The target is the DUF4258 domain-containing protein from Lichenibacterium minor.

Target sequence: MKERLRMAQANYKTETGVVRSVAANPSCHWIWTRHAREEMRNDQRVIADIQHALTNGHVDLIERKQDDVWRVLGRDLDGKPCGVACAVDEDIPSIKVITTF

Starting binder sequence: MKEAIEIIKNLIDENGDFSGSGLSKSKDPLELLRILLEILKKMGKDFKEEIYEFVSQYAMSLLKKKGLKDKVKEIRSKDPEEAFKKALEFLSQ

In silico complex, binder last:
Amino acid sequence: MKERLRMAQANYKTETGVVRSVAANPSCHWIWTRHAREEMRNDQRVIADIQHALTNGHVDLIERKQDDVWRVLGRDLDGKPCGVACAVDEDIPSIKVITTF
Amino acid sequence: MKEAIEIIKNLIDENGDFSGSGLSKSKDPLELLRILLEILKKMGKDFKEEIYEFVSQYAMSLLKKKGLKDKVKEIRSKDPEEAFKKALEFLSQ
Repeated sequence: MKERLRMAQANYKTETGVVRSVAANPSCHWIWTRHAREEMRNDQRVIADIQHALTNGHVDLIERKQDDVWRVLGRDLDGKPCGVACAVDEDIPSIKVITTF
Repeated sequence: MKEAIEIIKNLIDENGDFSGSGLSKSKDPLELLRILLEILKKMGKDFKEEIYEFVSQYAMSLLKKKGLKDKVKEIRSKDPEEAFKKALEFLSQ
């Protein structure tokens, strides 16, 4: 547990800076999957909760499949732990929110 | 009006994913949401409930940013169209 948290932060420090910067960018293009919208509804979260978690969270896992999927751990506006699986493009810029938990 | 129509046309991509970029970039988001409500009332049934659900989420986000999370809790249990209408009422106060 402890080493996994340290390793995740150390391994993804650059990506953490990227997702925070992109999420805070006023020009960011946001995309919300149906699944993400369903999970947000189930957890009583609104868009601002997810954006807050991404702007203030850290990347702890990246899954490299067809597209890279970044798992960001943060907190929602109610202070509850909030995880977000997303695809980040720094150049557009854009964030596609795939799953929330 | 024309801006709101373009936002609705671009809300849903070919995969059914929703984009909120037009809403986020608006200079007057409350007025834009009021115009969107009037357009949605006149639309056919295609994707209407999902669109109401998404725009109500955006309106509730504005409420929560204003510190009105008790209002968000009050309206979340309503159907999407009613939730959107109530969110706009609270945003107008």

All structures here are generated by a model, and every effect on binding is predicted by scoring those structures rather than measured.

The first design combines S19F, F54W and S61V, and it is predicted to bind much more weakly than the starting binder. Originally, loop residue S19 grazes target H29 and W30, while in binder helix 4, F54 rests against target W32 and I47, and S61 meets target V46 and I47 and hydrogen-bonds to the backbone of A48. The variant cannot be placed reliably on the target. Added bulk or the missing S61 hydroxyl could be responsible, but the effects cannot be separated. The starting binder remains the working design.

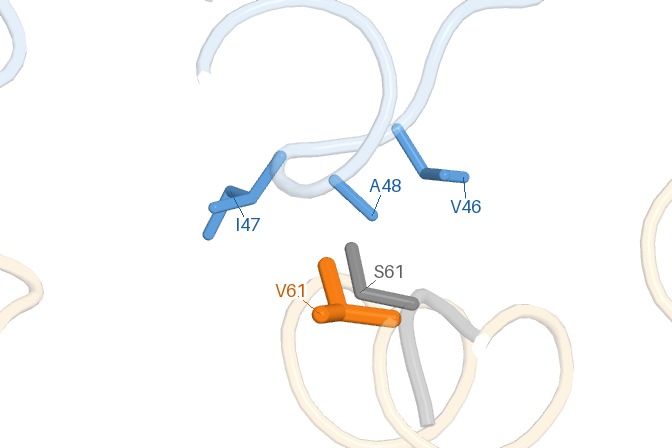
S61V near target V46, I47 and A48, with the variant laid onto the earlier pose; old side chains are gray, new ones orange and target residues blue. Here and below, any dashes link polar atoms that lie close in one sampled model; the discussion ignores those that don't recur across predictions.

E14F, in a binder loop, gives a poorer predicted binder and is set aside. Neither glutamate nor phenylalanine makes lasting contact with the target, so the interface offers no explanation. In general, an aromatic ring needs a surface to bury itself against to be useful.

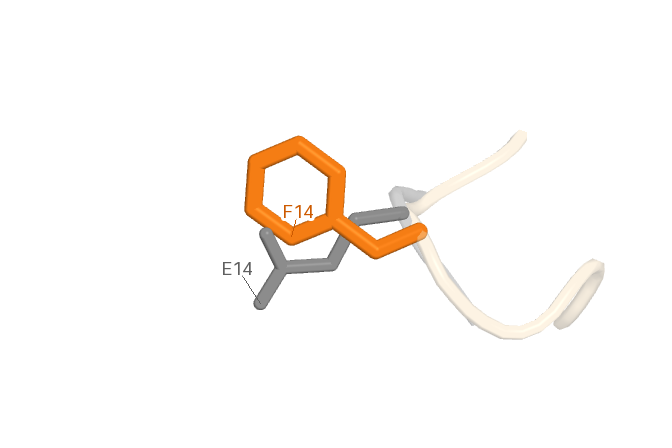
E14F, with no target residue close enough to draw.

With K25S, in binder helix 2, predicted affinity is about the same. The lysine only brushes target S27, and the serine has no regular partner. Elsewhere, binder S19 gains a hydrogen bond to the backbone of target W30 and binder Q57 touches target V46, without a net benefit. The lysine seems peripheral, and the working design stays as it is.

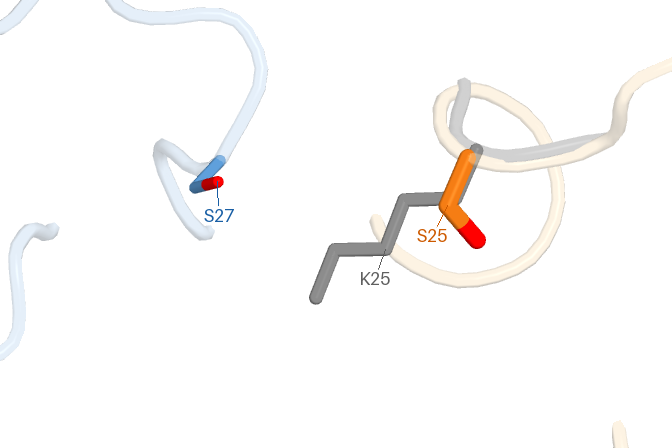
K25S beside target S27.

The next design carries D17E, E50I and Q57R, a combination computed to be strongly unfavorable. In the binder loop, E17 preserves the aspartate's contacts with target I31 and T33 and its salt bridge to K96. In helix 4, however, I50 forfeits the salt bridges to target R34 and R37. R57 touches target V46, but gives up glutamine's hydrogen bond to the backbone of R45 and brings a positive charge near R41. Both helix substitutions look ill matched to this arginine-rich surface, though neither is isolated here. None of the three is kept.

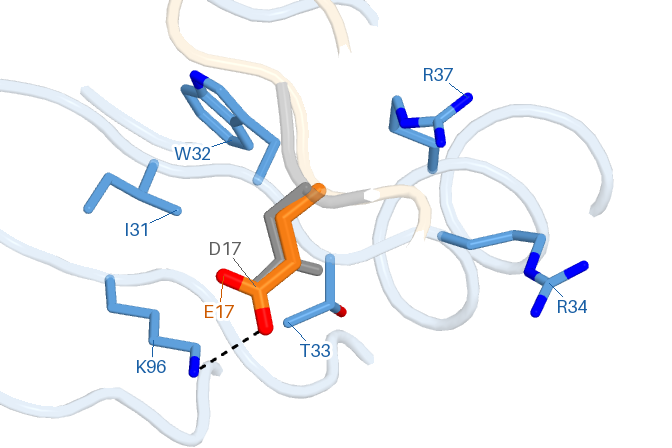
D17E among target I31, W32, T33, R34, R37 and K96.

E50K alone leaves predicted affinity far lower than that of the working design. The glutamate pairs with target R34 and R37, whereas the lysine finds no steady partner, and a new contact between binder Q57 and target V46 does not compensate. The likely cost is the loss of a negative charge facing these arginines, perhaps compounded by repulsion. E50 stays.

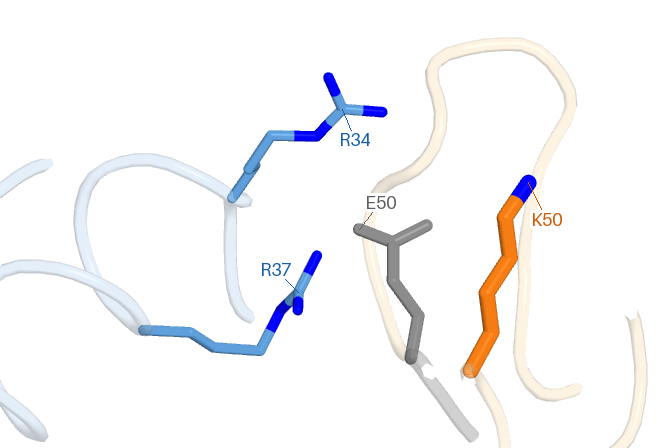
E50K opposite target R34 and R37.

K65Y, in binder helix 4, is greatly inferior by the score and is dropped. The lysine lies against target A48, but with tyrosine the model finds no dependable binding arrangement. A broad, rigid ring may fit poorly where a flexible chain can adapt, although there are no new contacts to confirm this.

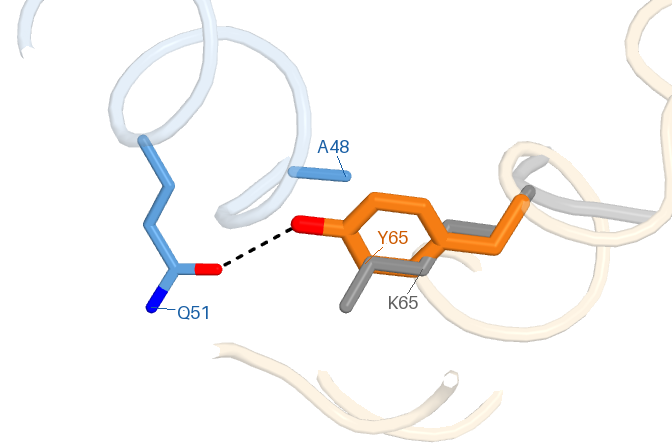
K65Y near target A48 and Q51.

The D17N design is predicted to bind about as tightly as the working design. Asparagine keeps the contacts with target I31 and T33 but, being neutral, loses the salt bridge to K96. That charge pair therefore appears dispensable, at least when a side chain of similar shape takes over. With nothing gained, D17 is retained.

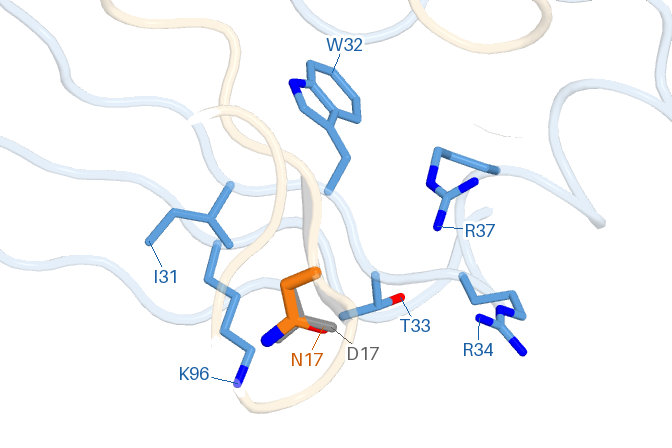
D17N with target I31, W32, T33, R34, R37 and K96.

Substituting F18M yields a much poorer predicted binder. In the working design, this loop residue forms a backbone-to-backbone hydrogen bond with target W32 and lays its side chain against R37. With methionine, the placement of the binder becomes uncertain. Methionine has the same backbone groups, so the ring probably matters, perhaps by steadying the loop and offering a flat face to the arginine. F18 is kept.

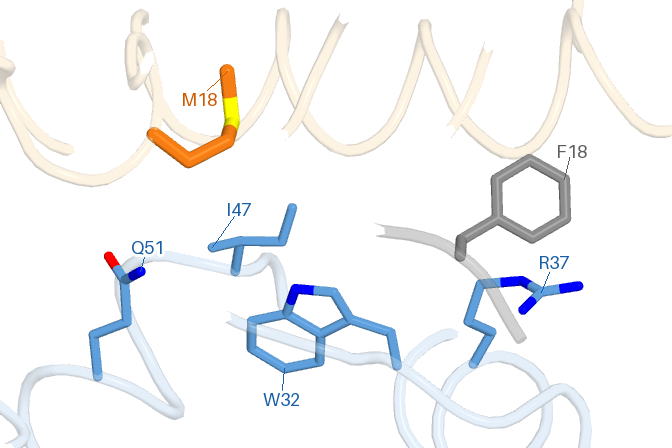
F18M, with the variant laid onto the earlier pose, near target W32, R37, I47 and Q51.

K64R, in binder helix 4, is computed to be unfavorable. Arginine maintains lysine's salt bridges to target D49 and D78 and its contact with L77, but no longer nestles against V46 and D49. Binder Q57 picks up a contact with target V46, yet the working design remains ahead. Charge alone seems insufficient here, and the slimmer lysine may fit the site more closely.

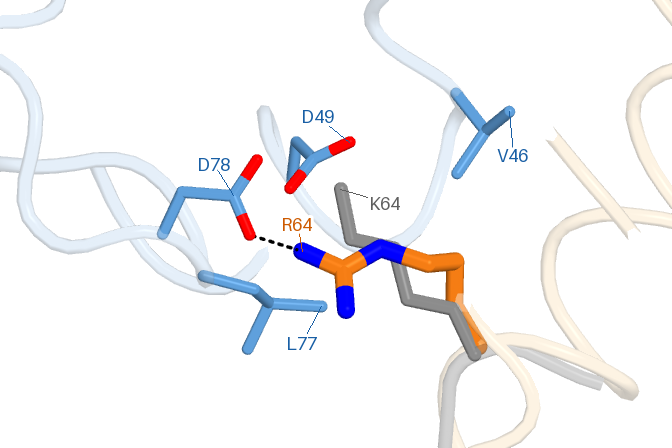
K64R among target V46, D49, L77 and D78.

Predicted affinity is lower with D17Y, which is not adopted. Tyrosine still touches target I31 and T33, and it leans against K96 instead of forming a salt bridge. Since asparagine loses the same bridge without penalty, the missing charge is an unlikely explanation by itself. The ring's bulk more plausibly suits this loop poorly.

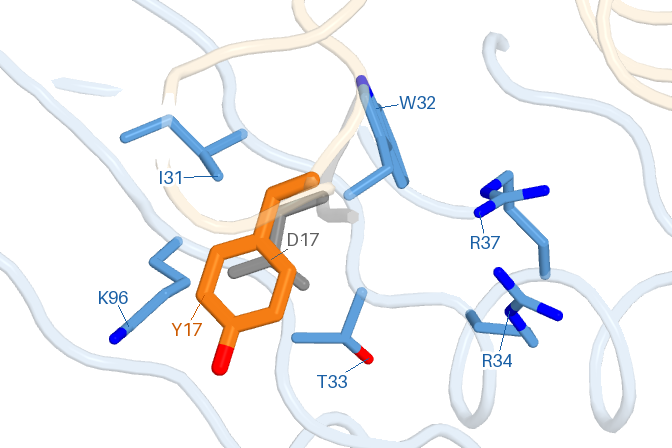
D17Y alongside target I31, W32, T33, R34, R37 and K96.

Together, S56A, K65L and R76M produce a design that is predicted to bind more tightly. Position 56, in helix 4, stays out of the interface as either residue. L65 preserves the contact with target A48, so this position can accept an aliphatic side chain even though tyrosine fares badly. In helix 5, R76 touches target Q44, while M76 reaches both Q44 and R45. Binder Q57 also gains contact with target V46. Removing positive charges near an arginine-rich surface may help, as may the wider reach of methionine, but no single substitution can be credited. This becomes the working design, with all three carried forward.

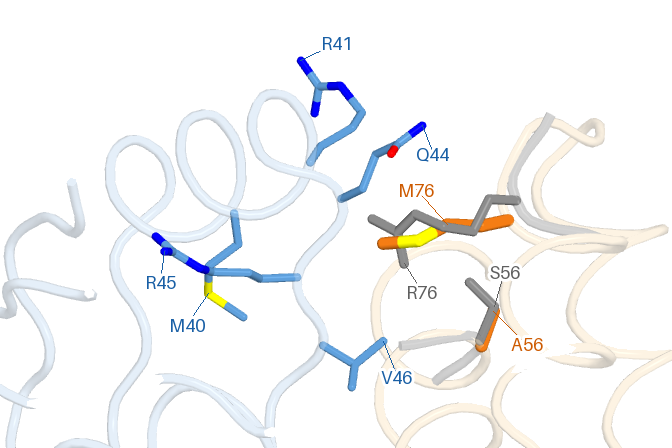
R76M and S56A, shown with target M40, R41, Q44, R45 and V46.

On this background, S19F is inferior by the score. Serine only skims target W30, whereas phenylalanine reaches I47, and the binder settles into a different position. Binder D17 loses its contact with target T33 and its salt bridge to K96, and binder F18 loses its backbone hydrogen bond to target W32. The ring apparently gains its hydrophobic contact at the expense of the loop's alignment, so S19 stays.

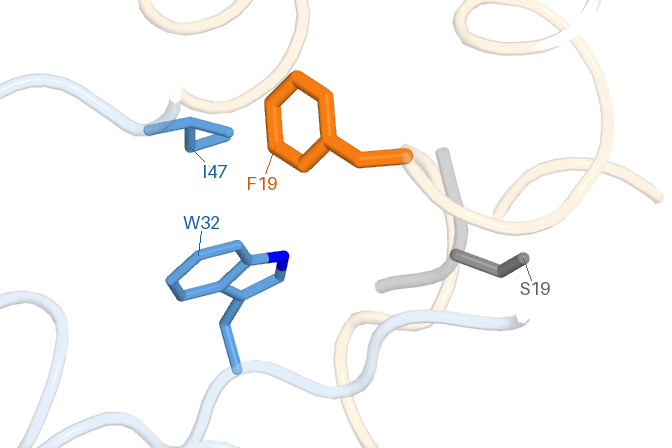
S19F near target W32 and I47, with the old binder laid onto the new pose.

The S61Y design is predicted to bind far more weakly. In the working design, S61 hydrogen-bonds to the backbone of target I47 and A48 and sits against A48. The tyrosine variant has no trustworthy modelled complex, as with the earlier design containing S61V. A small polar side chain is probably needed this close to the target backbone, and tyrosine carries its hydroxyl too far out to stand in for serine. The substitution is discarded.

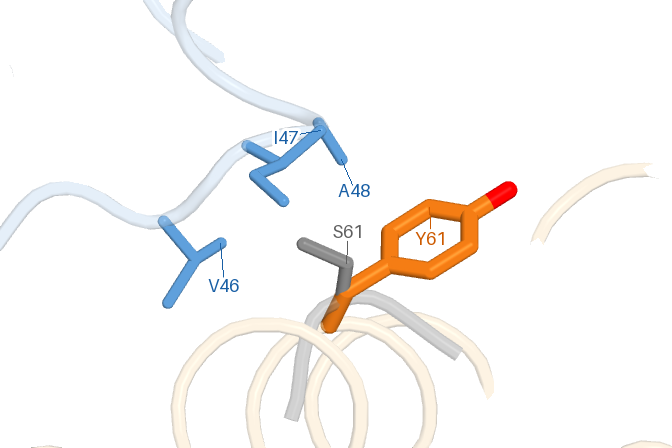
S61Y facing target V46, I47 and A48.

G16D, in the binder loop, is computed to be unfavorable and is left behind. Glycine lies just within reach of target R34 and R37, which might seem to invite an acid, but the aspartate engages neither. The binder moves instead, and its D17 comes away from target I31, T33 and K96, while its E53 gains a salt bridge to target R37. Glycine can adopt backbone angles that other residues disfavor, and the loop may depend on that freedom.

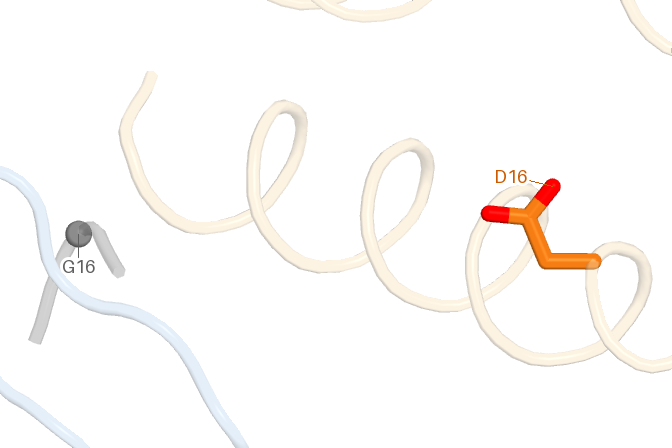
G16D, with the old binder laid onto the new pose and no target residue near enough to draw.

Q57M, in binder helix 4, makes a better predicted binder than the working design. Glutamine hydrogen-bonds to the backbone of target R45 and I47 and touches V46 and I47. Methionine gives up those bonds but keeps the nonpolar contacts and extends them to target M40. Binder G20 also loses its backbone hydrogen bond to target W30. Covering this hydrophobic patch apparently outweighs the lost bonds, and an uncharged chain avoids the repulsion that R57 would face from target R41. Q57M joins the working design.

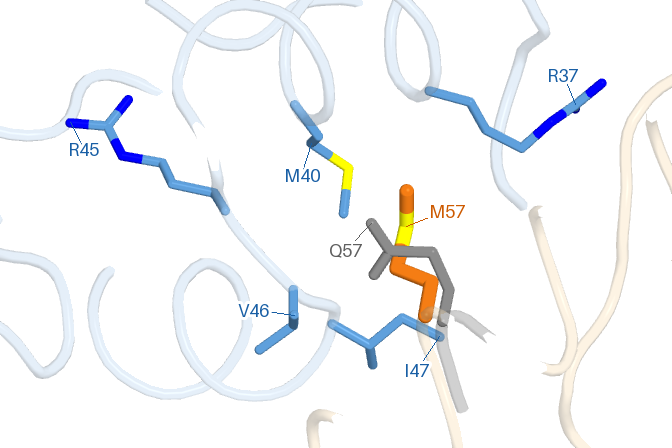
Q57M among target R37, M40, R45, V46 and I47.

With E50Y, predicted affinity is much lower. Tyrosine rests against target R34 but cannot reproduce glutamate's salt bridges to R34 and R37. At target V46, binder K64 gains a contact and binder M60 loses one. Isoleucine, lysine and tyrosine at position 50 all appear in much poorer predicted binders, which points to a need for negative charge. The working design keeps E50.

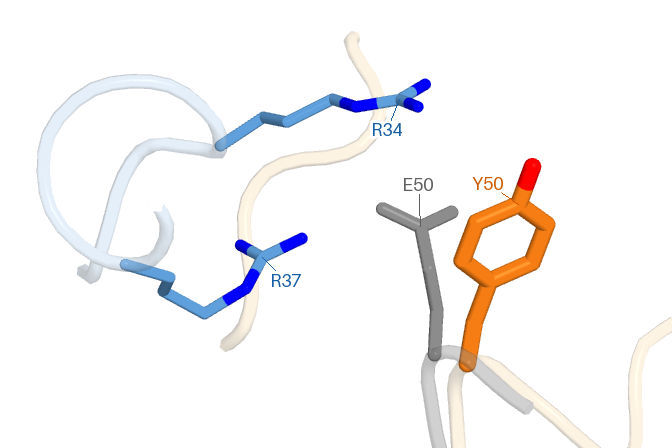
E50Y beside target R34 and R37.

A design with I39Q, E53D and F54L is far inferior by the score. Position 39, in helix 3, is away from the target before and after. D53 keeps glutamate's salt bridge to target R41 and adds one to R37, but L54 loses phenylalanine's contacts with target W32 and I47. Binder G20, M57 and K64 gain contacts with target W30, R37 and V46, respectively, while binder M60 and S61 no longer press against target V46 and A48. Losing the ring is a plausible cause, though a polar residue at position 39 could also unsettle the binder's fold. All three are rejected.

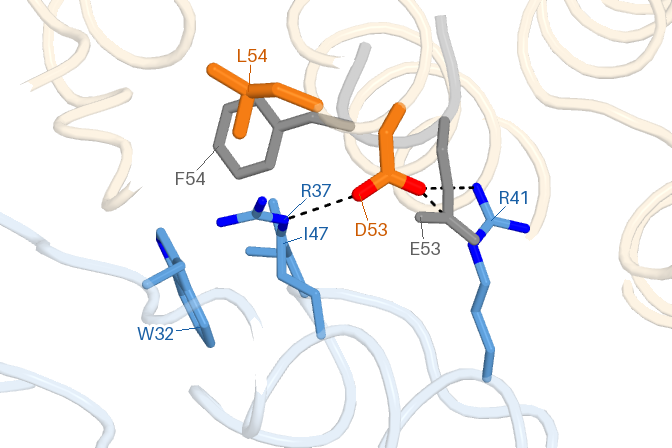
F54L and E53D with target W32, R37, R41 and I47.

F54M by itself is predicted to bind more weakly, so F54 remains. Methionine retains the contacts with target W32 and I47 and adds R37. Binder G16 also gains a backbone hydrogen bond to target R37, and binder F18 comes against target W32. These additions do not explain the decline. Possibly a flexible chain fills the space beside the target tryptophan less well than a rigid phenyl ring.

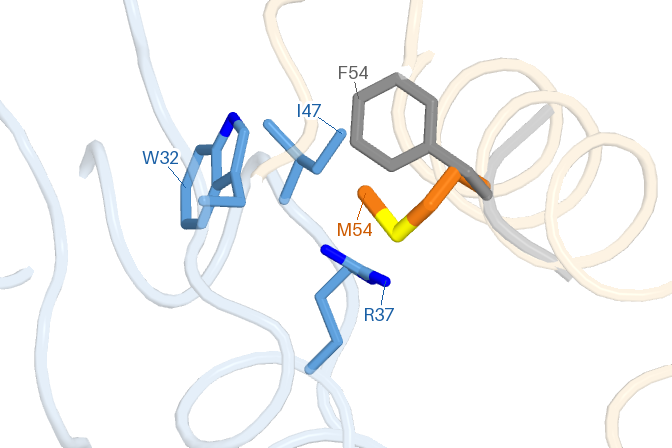
F54M next to target W32, R37 and I47.

Combining I7N, E14F and F54L gives a much poorer predicted binder, and the working design is unchanged. Position 7, in helix 1, and position 14 remain out of contact with the target. L54 touches target R37 instead of W32 and I47. Binder M57 and K64 gain contacts with target R37 and V46, respectively, and binder M60 loses V46. Leucine again fails to take over the ring's role, but E14F is unfavorable alone and I7N may disturb the fold, so the blame cannot be assigned.

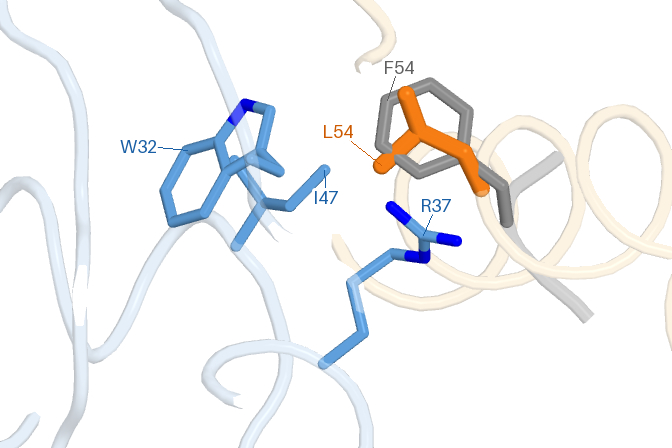
F54L near target W32, R37 and I47.

The best design overall carries S56A, Q57M, K65L and R76M. It is predicted to bind more tightly than the starting binder, and its interface is modelled with confidence.

Final binder sequence: MKEAIEIIKNLIDENGDFSGSGLSKSKDPLELLRILLEILKKMGKDFKEEIYEFVAMYAMSLLKLKGLKDKVKEIMSKDPEEAFKKALEFLSQ

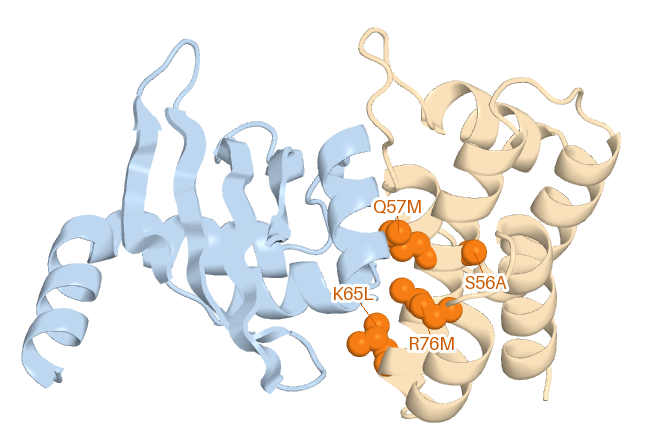
The whole final complex, with the target pale blue, the binder pale orange and side chains that differ from the start as orange spheres.

The predictions favor a binder that covers this target's hydrophobic surface with helix 4 and matches the charges on either side. Binder F54 suits target W32 and I47, with methionine inferior and leucine or tryptophan appearing only in much poorer combinations. M57, the one substitution shown to help on its own, covers target M40, V46 and I47, alongside binder Y58 and M60. Position 61 favors a small hydrogen-bonding serine against the backbone of target I47 and A48. L65 at target A48 and M76 at target Q44 and R45 fit well, although their benefit is seen only jointly with S56A.

On one flank, the predictions strongly favor an acid at binder position 50 for target R34 and R37, with binder E53 pairing with target R41. On the other, they prefer lysine to arginine at binder position 64 for target D49 and D78, with binder K69 also reaching D78. Along the target strand from H29 to W32, they favor a binder loop that keeps G16, a compact aspartate or asparagine at 17, an aromatic F18 and a small S19. They disfavor positive charge facing the target's arginines, bulky rings at binder positions 17, 19, 61 and 65, and new contacts that come at the price of pulling the loop out of place.